# Nanobody designs against a bacterial serine acetyltransferase

Target, bacterial serine acetyltransferase: MMIHPYNITITPYATLGKNVNILKGATIGISNGKRAGAPTIGNSVYIGINSTIIGGINIGDDVMIAPNTFVNCDIPSHSVVIGNPCKIVSKDNATKQYIYYKV

Starting nanobody, numbered sequentially along the chain: DVQLQESGGGSVQAGGSLTLSCTASGLIHSFIYFGWYRQAPGKERELIATIISKDIPNYKDSVQGRFIITRDNTGDNTKSTVTLQMNRLKPEDTAVYYCNTTDMRTSEETWGQGTRVTVSS

Here is the predicted structure of the unmutated complex.
Amino acid sequence: MMIHPYNITITPYATLGKNVNILKGATIGISNGKRAGAPTIGNSVYIGINSTIIGGINIGDDVMIAPNTFVNCDIPSHSVVIGNPCKIVSKDNATKQYIYYKV
Amino acid sequence: DVQLQESGGGSVQAGGSLTLSCTASGLIHSFIYFGWYRQAPGKERELIATIISKDIPNYKDSVQGRFIITRDNTGDNTKSTVTLQMNRLKPEDTAVYYCNTTDMRTSEETWGQGTRVTVSS
């Protein structure tokens, strides 16, 4: 589900779970290099404005990816992810306040 | 509409400190991402510090350990102030510094007008 779909790029090879919110300027892309392939993204994931997620990586459930974040590695469930290079902070209910639900 | 008021710029000698402030008003909720950007003469604008909630700051490597971002919310969620304490300033920190807010639910961005910081040798 895309919220505010301006300038959003998603590879057709990505796998996305339920309640994935993708904000404007976000990129979900493939990599041909170190982590070859496309991302697999779990449930209840917030992908902030201008963030980039690339490669054959696994992103778990309940993950909040802050604006302007670059992700090229596996992300555990229950995480806040921020920065470039990104920092992972463990947090229960990381997405509860940020996900805008639409069915 | 969100409105930003920036303050705290000026001139300082190398090794000195300055504090920048950014107050966002007109907020309808507290889910606001703050970023400090800077643009040096002839350079691209760069993101240098961010804060998501009260306790999750992030810094670009070039300012890590010297700059401290903190956030204070007023109690009714309509106003939030973010402070950038800049320590051990270097001539290469000379730039116009911009506060940016992003509403994490709507994606709406608001930019400050910029405040000039000059660090002399």

None of these binders was made or assayed; all structures and binding effects are predictions.

## CDR1 and CDR3 around the target's Pro67 and Tyr98

The first design took the starting nanobody as its parent and made the CDR1 replacements Phe31Gly and Tyr33Gln. Phe31 had rested on the target's Gln97 and Tyr98, while Tyr33 lay against the target's Pro67 and hydrogen-bonded to its backbone and to Asn68. I'd call the pair a heavy loser for predicted binding. No reliable pose emerged, and either lost ring could have been responsible.

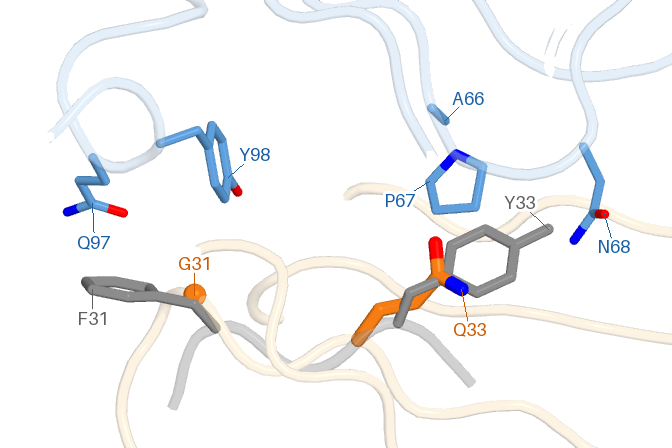
Tyr33Gln and Phe31Gly near Pro67, Asn68, Gln97 and Tyr98, with old side chains in gray, new ones in orange and target residues in blue. Throughout, dashed lines are the polar contacts of just the one model drawn; some don't hold up in repeat predictions, and the text doesn't count them.

Design 2 combined Met104Phe and Glu109Gln in CDR3. Met104 had nestled among the target's Tyr46, Met64 and Tyr98, with a backbone hydrogen bond to Tyr46, and Glu109 had leaned on the target's Ile49. The model said the pair greatly weakened the interface. It could not place the binder with confidence; a rigid ring may have fitted poorly where methionine could bend.

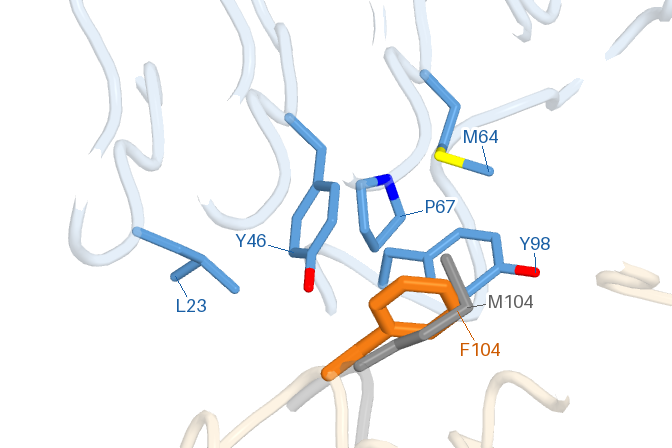
Met104Phe beside the target's Tyr46, Met64 and Tyr98.

Design 3 paired Tyr33Gln, at the target's Pro67 and Asn68, with Pro57Lys in CDR2, where the proline's backbone had hydrogen-bonded to the target's Lys87. The predictions suggested a far less potent binder than the parent. The pose was again uncertain, and Tyr33Gln was common to this design and the first.

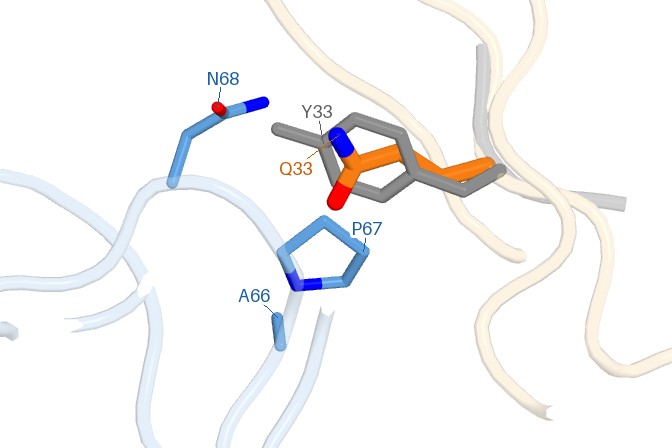
Tyr33Gln, overlaid on the parent's pose, near the target's Ala66, Pro67 and Asn68.

Design 4 made Tyr33Gln alone, removing the ring that lay on the target's Pro67. With it, the modelled complex seemed much more loosely bound and had no dependable pose. This replacement was therefore enough to account for designs 1 and 3. In this parent, glutamine apparently could not supply tyrosine's combination of broad packing and hydrogen bonding.

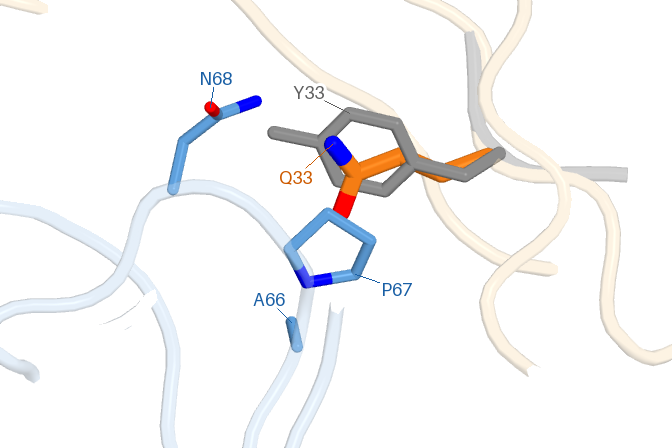
Tyr33Gln alone, set on the parent's pose beside the target's Ala66, Pro67 and Asn68.

Design 5 made only Met104Leu, among the target's Tyr46, Met64 and Tyr98. I'd call it a loser for predicted binding, by a wide margin. No convincing pose was found. Leucine is similarly hydrophobic but shorter and branched, so the site probably depended on methionine's slender, flexible shape.

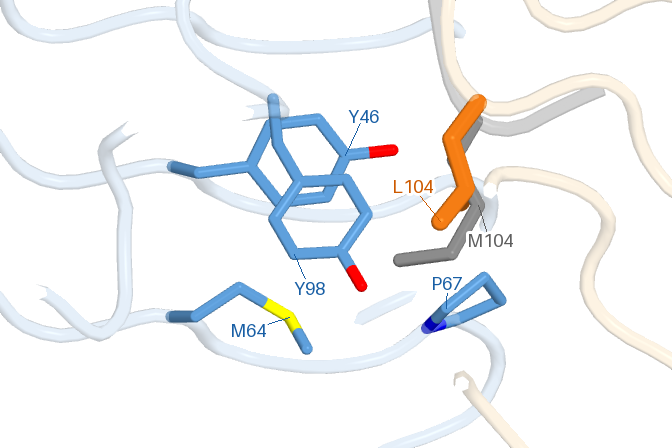
Met104Leu, overlaid on the parent's pose, among the target's Tyr46, Met64, Pro67 and Tyr98.

Design 6 made Tyr33Glu, at the residue that had gripped the target's Pro67 and Asn68. According to the model, this sharply weakened the interface, leaving the binder's position unresolved. Besides losing the ring, glutamate cannot normally donate a hydrogen bond to a backbone carbonyl, which may have added to the cost.

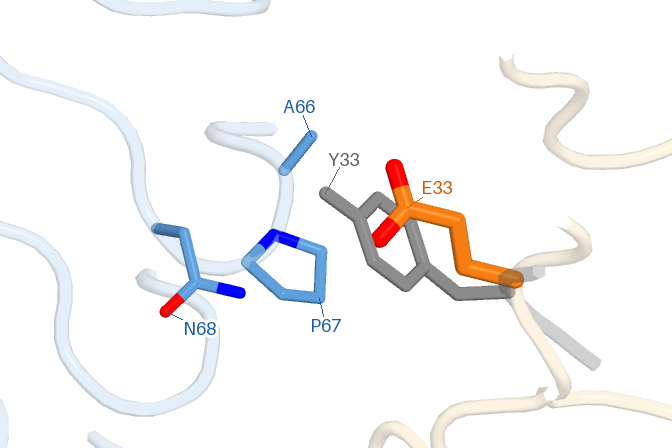
Tyr33Glu near the target's Ala66, Pro67 and Asn68.

## CDR2 and its neighbours near the target's Ile82

Design 7 combined Ile28Ser, Pro57Lys and Asn100Ser. Neither Ile28 nor Asn100 had touched the target consistently, and Pro57 had made the backbone bond to the target's Lys87. Together they were predicted to render the binder more potent, and this design became the parent.

Lys57 kept the backbone bond, and both serines stayed clear of the target. The binder's Ile32 took over from Phe31 on the target's Tyr98, and Phe31 also left Gln97. The binder's Tyr33 gained the target's Ala66, and its Thr50 gained Ile82. These shifts suggested an indirect resettling of the loops, with no single replacement identifiable as the cause.

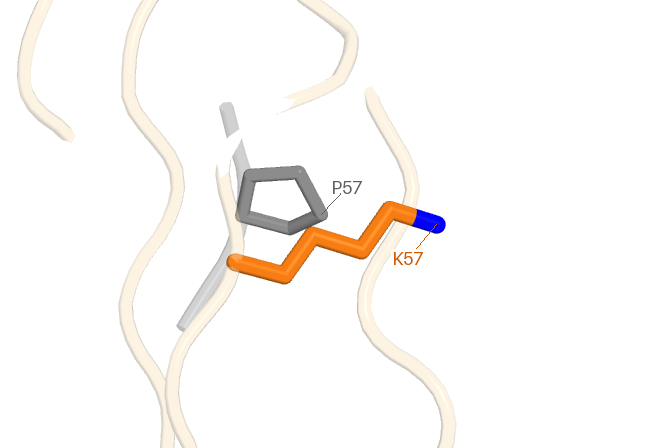
Pro57Lys, with no target residue near enough to be drawn.

Design 8 made Tyr33Gln and Asn58Ser. In this parent, Tyr33 had covered the target's Ala66, Pro67 and Ile82 and hydrogen-bonded to Asn68 and the Pro67 backbone. Asn58 had lain on the target's Ile82 and Gly83, bonding to the backbones of Ile82 and Pro85. With the pair, the predicted complex seemed more tightly bound, and both replacements were carried forward.

Gln33 retained only the packing and backbone bond at the target's Pro67, while Ser58 kept the Ile82 packing and Pro85 bond. The binder's Asp61 reached the target's Pro85, and Phe31 returned to Gln97 and Tyr98, which Ile32 left. The binder's Ile52 lost the target's Met64 and Ala66. The contacts did not readily explain the gain. Since Tyr33Gln had fared badly before, its effect evidently depended on Ser58, the inherited replacements, or both.

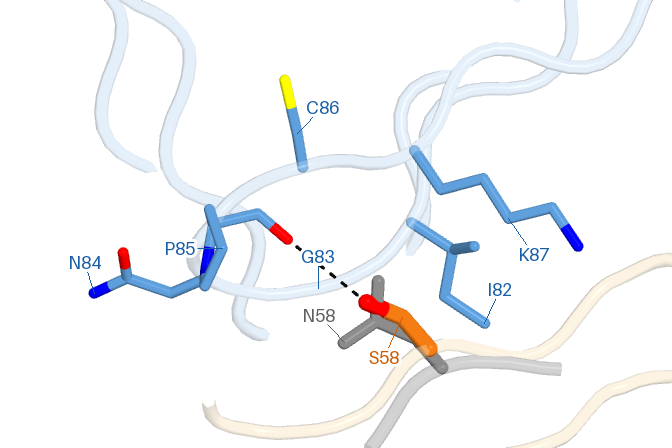
Asn58Ser beside the target's stretch from Ile82 to Lys87.

Design 9 made Ile52Trp, where isoleucine had sat against the target's Ile82. I'd call this a major loser for computed binding. No trustworthy pose remained, perhaps because the bulky indole could not fit against that hydrophobic patch.

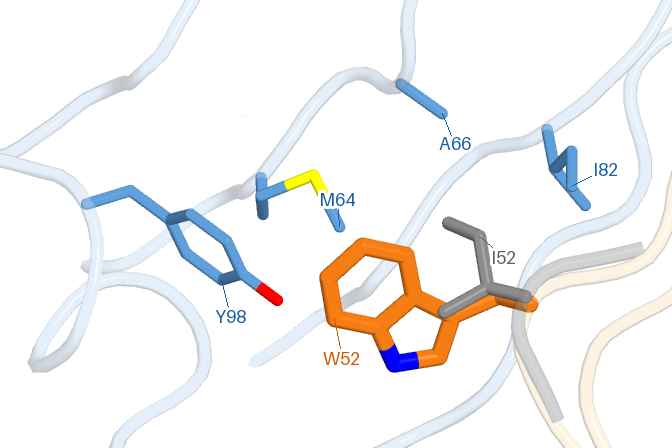
Ile52Trp, placed on the parent's pose, near the target's Met64, Ala66, Ile82 and Tyr98.

Design 10 combined Asp55Gly, Ser58Thr and Arg105Val. Asp55 had grazed the target's Lys87 and Val89, and Arg105 its Gln97, while Ser58 had contacted its Ile82 and Pro85. The model said the set severely weakened the interface, and it settled on no clear pose. Threonine's extra methyl may have crowded the target, or glycine loosened CDR2, but the effects could not be separated.

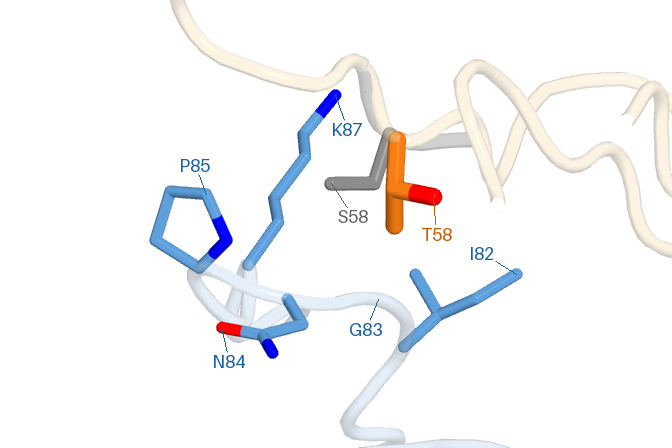
Ser58Thr, overlaid on the parent's pose, near the target's Ile82, Gly83 and Pro85.

## CDR3 and CDR1 by the target's Ile49 and Pro67

Design 11 made Thr102Ile, where threonine had touched the target's Ile49 and Pro67. The prediction left the binder about as potent as the parent, which was retained. Ile102 touched only Pro67, and the binder's Ser107 replaced Glu109 on the target's Ile49. Both side chains are beta-branched, and the added hydrophobic bulk seemed merely to redistribute the packing.

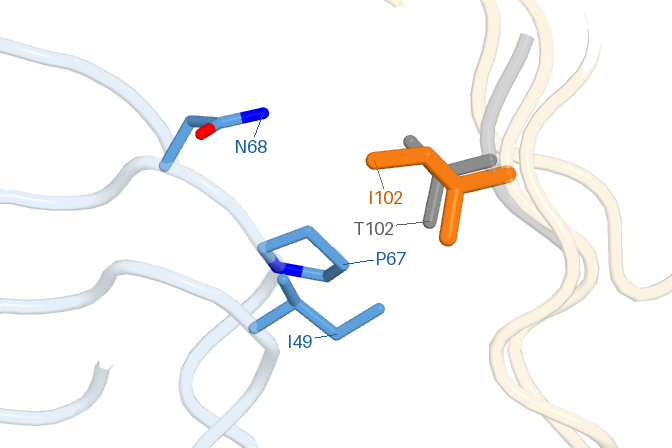
Thr102Ile near the target's Ile49, Pro67 and Asn68.

Design 12 brought together Gln33Phe, Ser107Gly and Glu109Gln. Gln33 had held the target's Pro67, Ser107 had skimmed its Leu23, Lys24 and Ile49, and Glu109 had rested on Ile49. With these, the modelled complex seemed far more loosely bound.

Phe33 lay on the target's Ala66 and Pro67 without the backbone hydrogen bond, while Gly107 and Gln109 kept their predecessors' contacts. Elsewhere some packing was gained, but the binder's Phe31 left the target's Gln97 and Tyr98, and Thr50 left Ile82. The missing bond was a plausible cause, as phenylalanine's side chain has no donor, though it was not isolated.

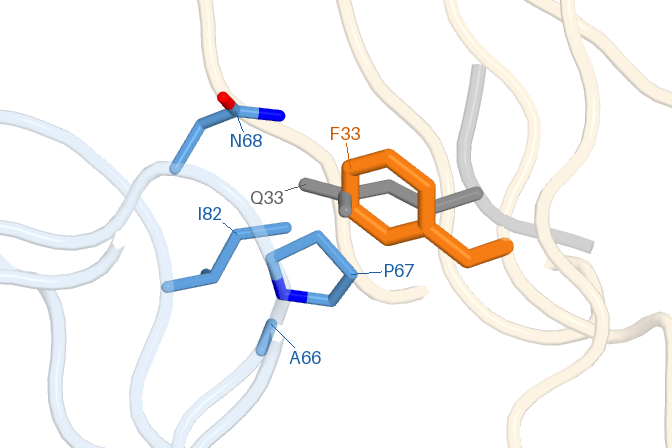
Gln33Phe beside the target's Ala66, Pro67, Asn68 and Ile82.

## CDR2 along the target's Val80, Pro85 and Val89

Design 13 combined Asp55Asn, Ile56Leu and Tyr59Phe. Ile56 had packed against the target's Val80, Ile82 and Val89, whereas Asp55 only brushed the target's Lys87 and Val89, and Tyr59 its Pro85. I'd call the trio a big loser for predicted binding. Although each replacement was conservative, no reliable pose was found. Altered branching at position 56 was one possible reason.

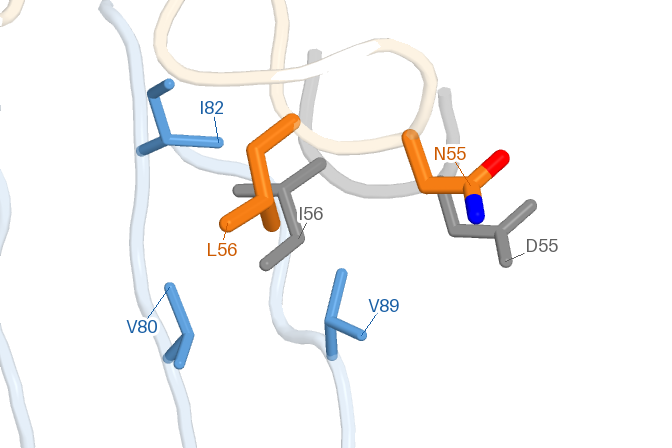
Ile56Leu and Asp55Asn near the target's Val80, Ile82 and Val89.

Design 14 made Ile56Phe, Tyr59Lys and Thr106Ile. Ile56 had occupied that same hydrophobic patch, Tyr59 had lain at the edge of the target's Pro85, and Thr106 had had no lasting contact. The model said the interface was much weaker.

Phe56 touched the target's Val80, Val89 and Lys91 but missed Ile82. Lys59 remained marginal and Ile106 remained out of contact. The binder's Met104 gained packing on the target's Tyr46, and Glu109 a hydrogen bond to Asn50, without compensating. The ring may have fitted poorly, though the other replacements could also have mattered.

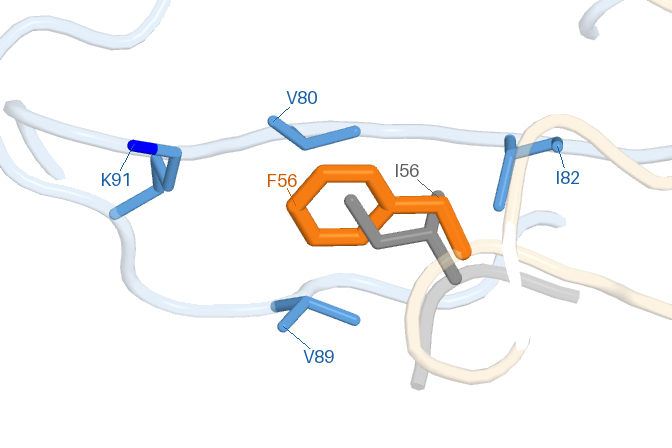
Ile56Phe among the target's Val80, Ile82, Val89 and Lys91.

Design 15 made Tyr59Trp alone, at a residue that had scarcely reached the target's Pro85. It was predicted to render the binder far less potent. Trp59 only grazed the target's Asn84 and Pro85, so contacts did not explain the drop. Tyrosine may have supported CDR2's own shape, which would also fit designs 13 and 14.

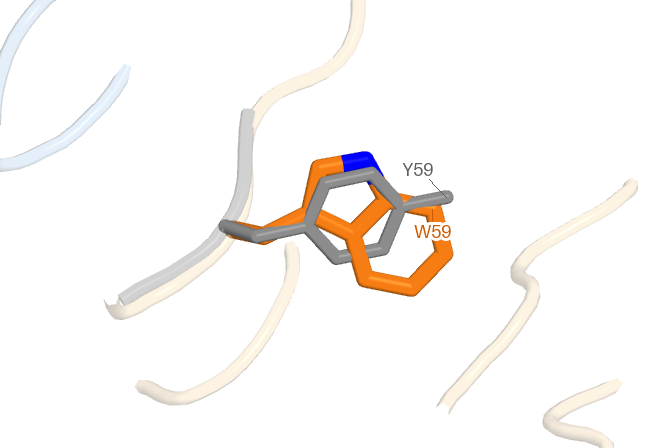
Tyr59Trp, with no target residue within drawing range.

Design 16 combined Asp55Tyr, Ile56Asn and Arg105Leu. Ile56 had covered the target's Val80, Ile82 and Val89, while Asp55 lightly touched its Lys87 and Val89, and Arg105 its Gln97. With these, the computed complex seemed much looser and lacked a well-defined pose. A polar amide on a hydrophobic patch was a likely contributor.

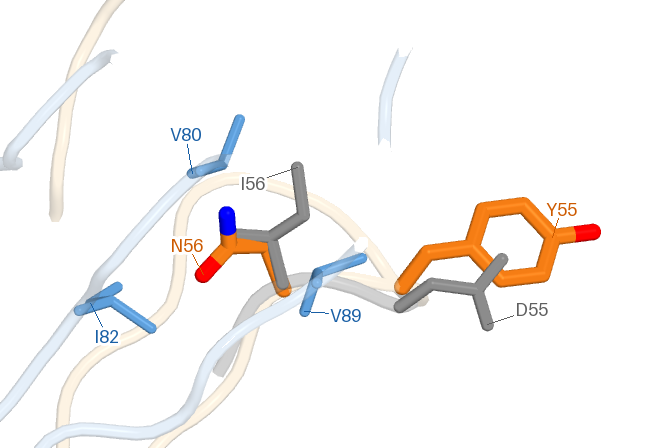
Ile56Asn and Asp55Tyr, set on the parent's pose, near the target's Val80, Ile82 and Val89.

## The three loops at the target's Tyr98, Ile49 and Ile82

Design 17 made Phe31Gly alone, removing the ring that had rested on the target's Gln97 and Tyr98. I'd call it a winner for predicted binding, and it became the parent. Gly31 made only glancing contact with Tyr98, and the binder's Arg105 now packed there. Removing the ring may have made room for arginine's long side chain. In design 1, any such benefit would have been masked by Tyr33Gln.

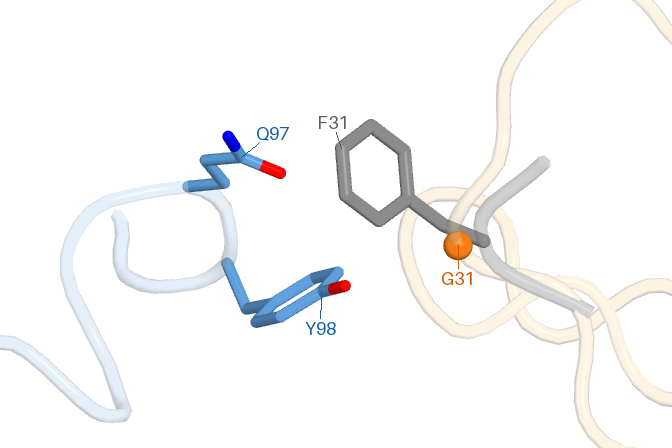
Phe31Gly beside the target's Gln97 and Tyr98.

Design 18 made Thr102Met, Arg105Thr and Glu109Tyr. Thr102 had touched the target's Ile49 and Pro67, Arg105 its Tyr98, and Glu109 its Ile49. The model said the set greatly weakened the interface.

Met102 and Tyr109 kept those partners, but Thr105 lost steady contact, probably being too short. The binder's Gln33 and Ser58 lost their bonds to the target's backbone, and Asp61 left the target's Pro85, suggesting that the whole binder had shifted.

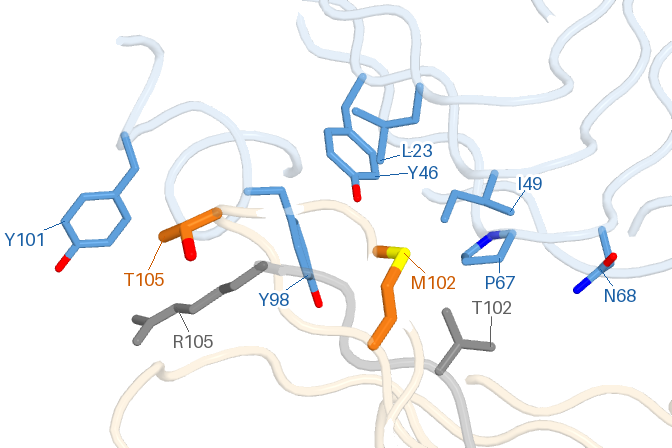
Thr102Met and Arg105Thr near the target's Ile49, Pro67 and Tyr98.

Design 19 combined Thr50Ile, Asp55Arg and Ile56Met. Thr50 had rested on the target's Ile82, Asp55 had skirted its Lys87 and Val89, and Ile56 had spanned its Val80, Ile82 and Val89. The set was predicted to leave the binder less potent, and the parent stayed. Ile50 kept the target's Ile82 and Arg55 remained peripheral, but Met56 held only Val80. That thinner packing may have explained the decline.

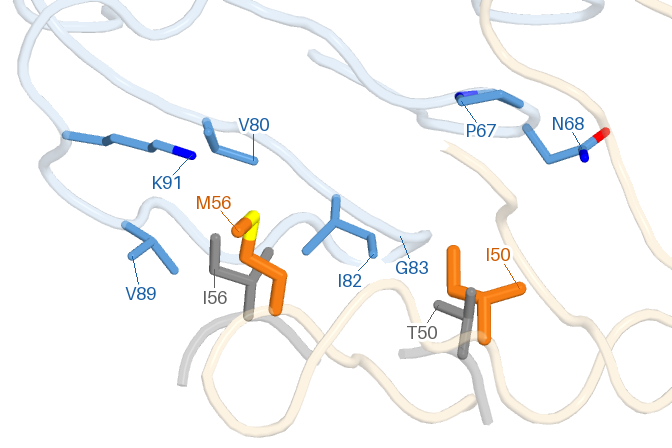
Ile56Met and Thr50Ile near the target's Val80, Ile82 and Val89.

## The whole interface

Design 17 was the best overall, carrying Ile28Ser, Phe31Gly, Tyr33Gln, Pro57Lys, Asn58Ser and Asn100Ser. Its predicted binding was far better than the starting nanobody's, and its interface was modelled with confidence.

Final sequence: DVQLQESGGGSVQAGGSLTLSCTASGLSHSGIQFGWYRQAPGKERELIATIISKDIKSYKDSVQGRFIITRDNTGDNTKSTVTLQMNRLKPEDTAVYYCSTTDMRTSEETWGQGTRVTVSS

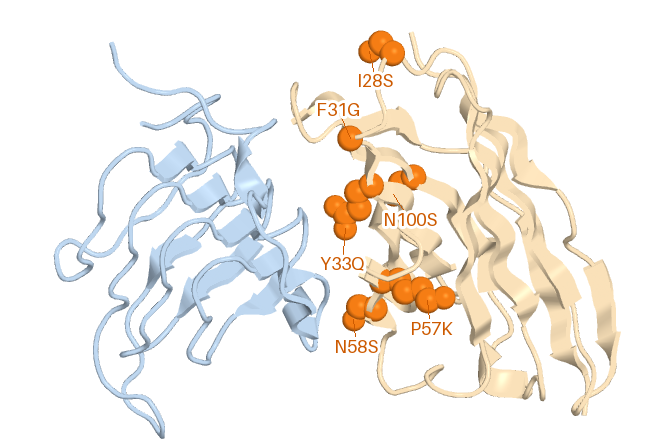
The final complex, with the target in pale blue, the binder in pale orange and side chains that differ from the start as orange spheres.

The predictions favored compact side chains on the target's hydrophobic Val80, Ile82 and Val89 patch, supplied by the binder's Thr50, Ile52 and Ile56. Tryptophan at 52 was disfavored, as was every design that changed Ile56, though none changed it alone.

Hydrogen bonds framed this patch: the binder's Gln33 and Ser58 reached the target's Pro67 and Pro85 backbones, and Tyr37 reached its Asn68. Position 33 appeared to need a donor, with glutamine suitable only alongside other replacements.

In CDR3, the predictions favored flexible Met104 against the target's Met64, Pro67 and Tyr98, with its backbone bonded to Tyr46. They also favored long Arg105 on Tyr98, with glycine at binder position 31 apparently leaving it room. Threonine or isoleucine served at 102, by the target's Pro67. They argued against leucine at 104, and against tryptophan in place of Tyr59, despite how little that residue touched the target.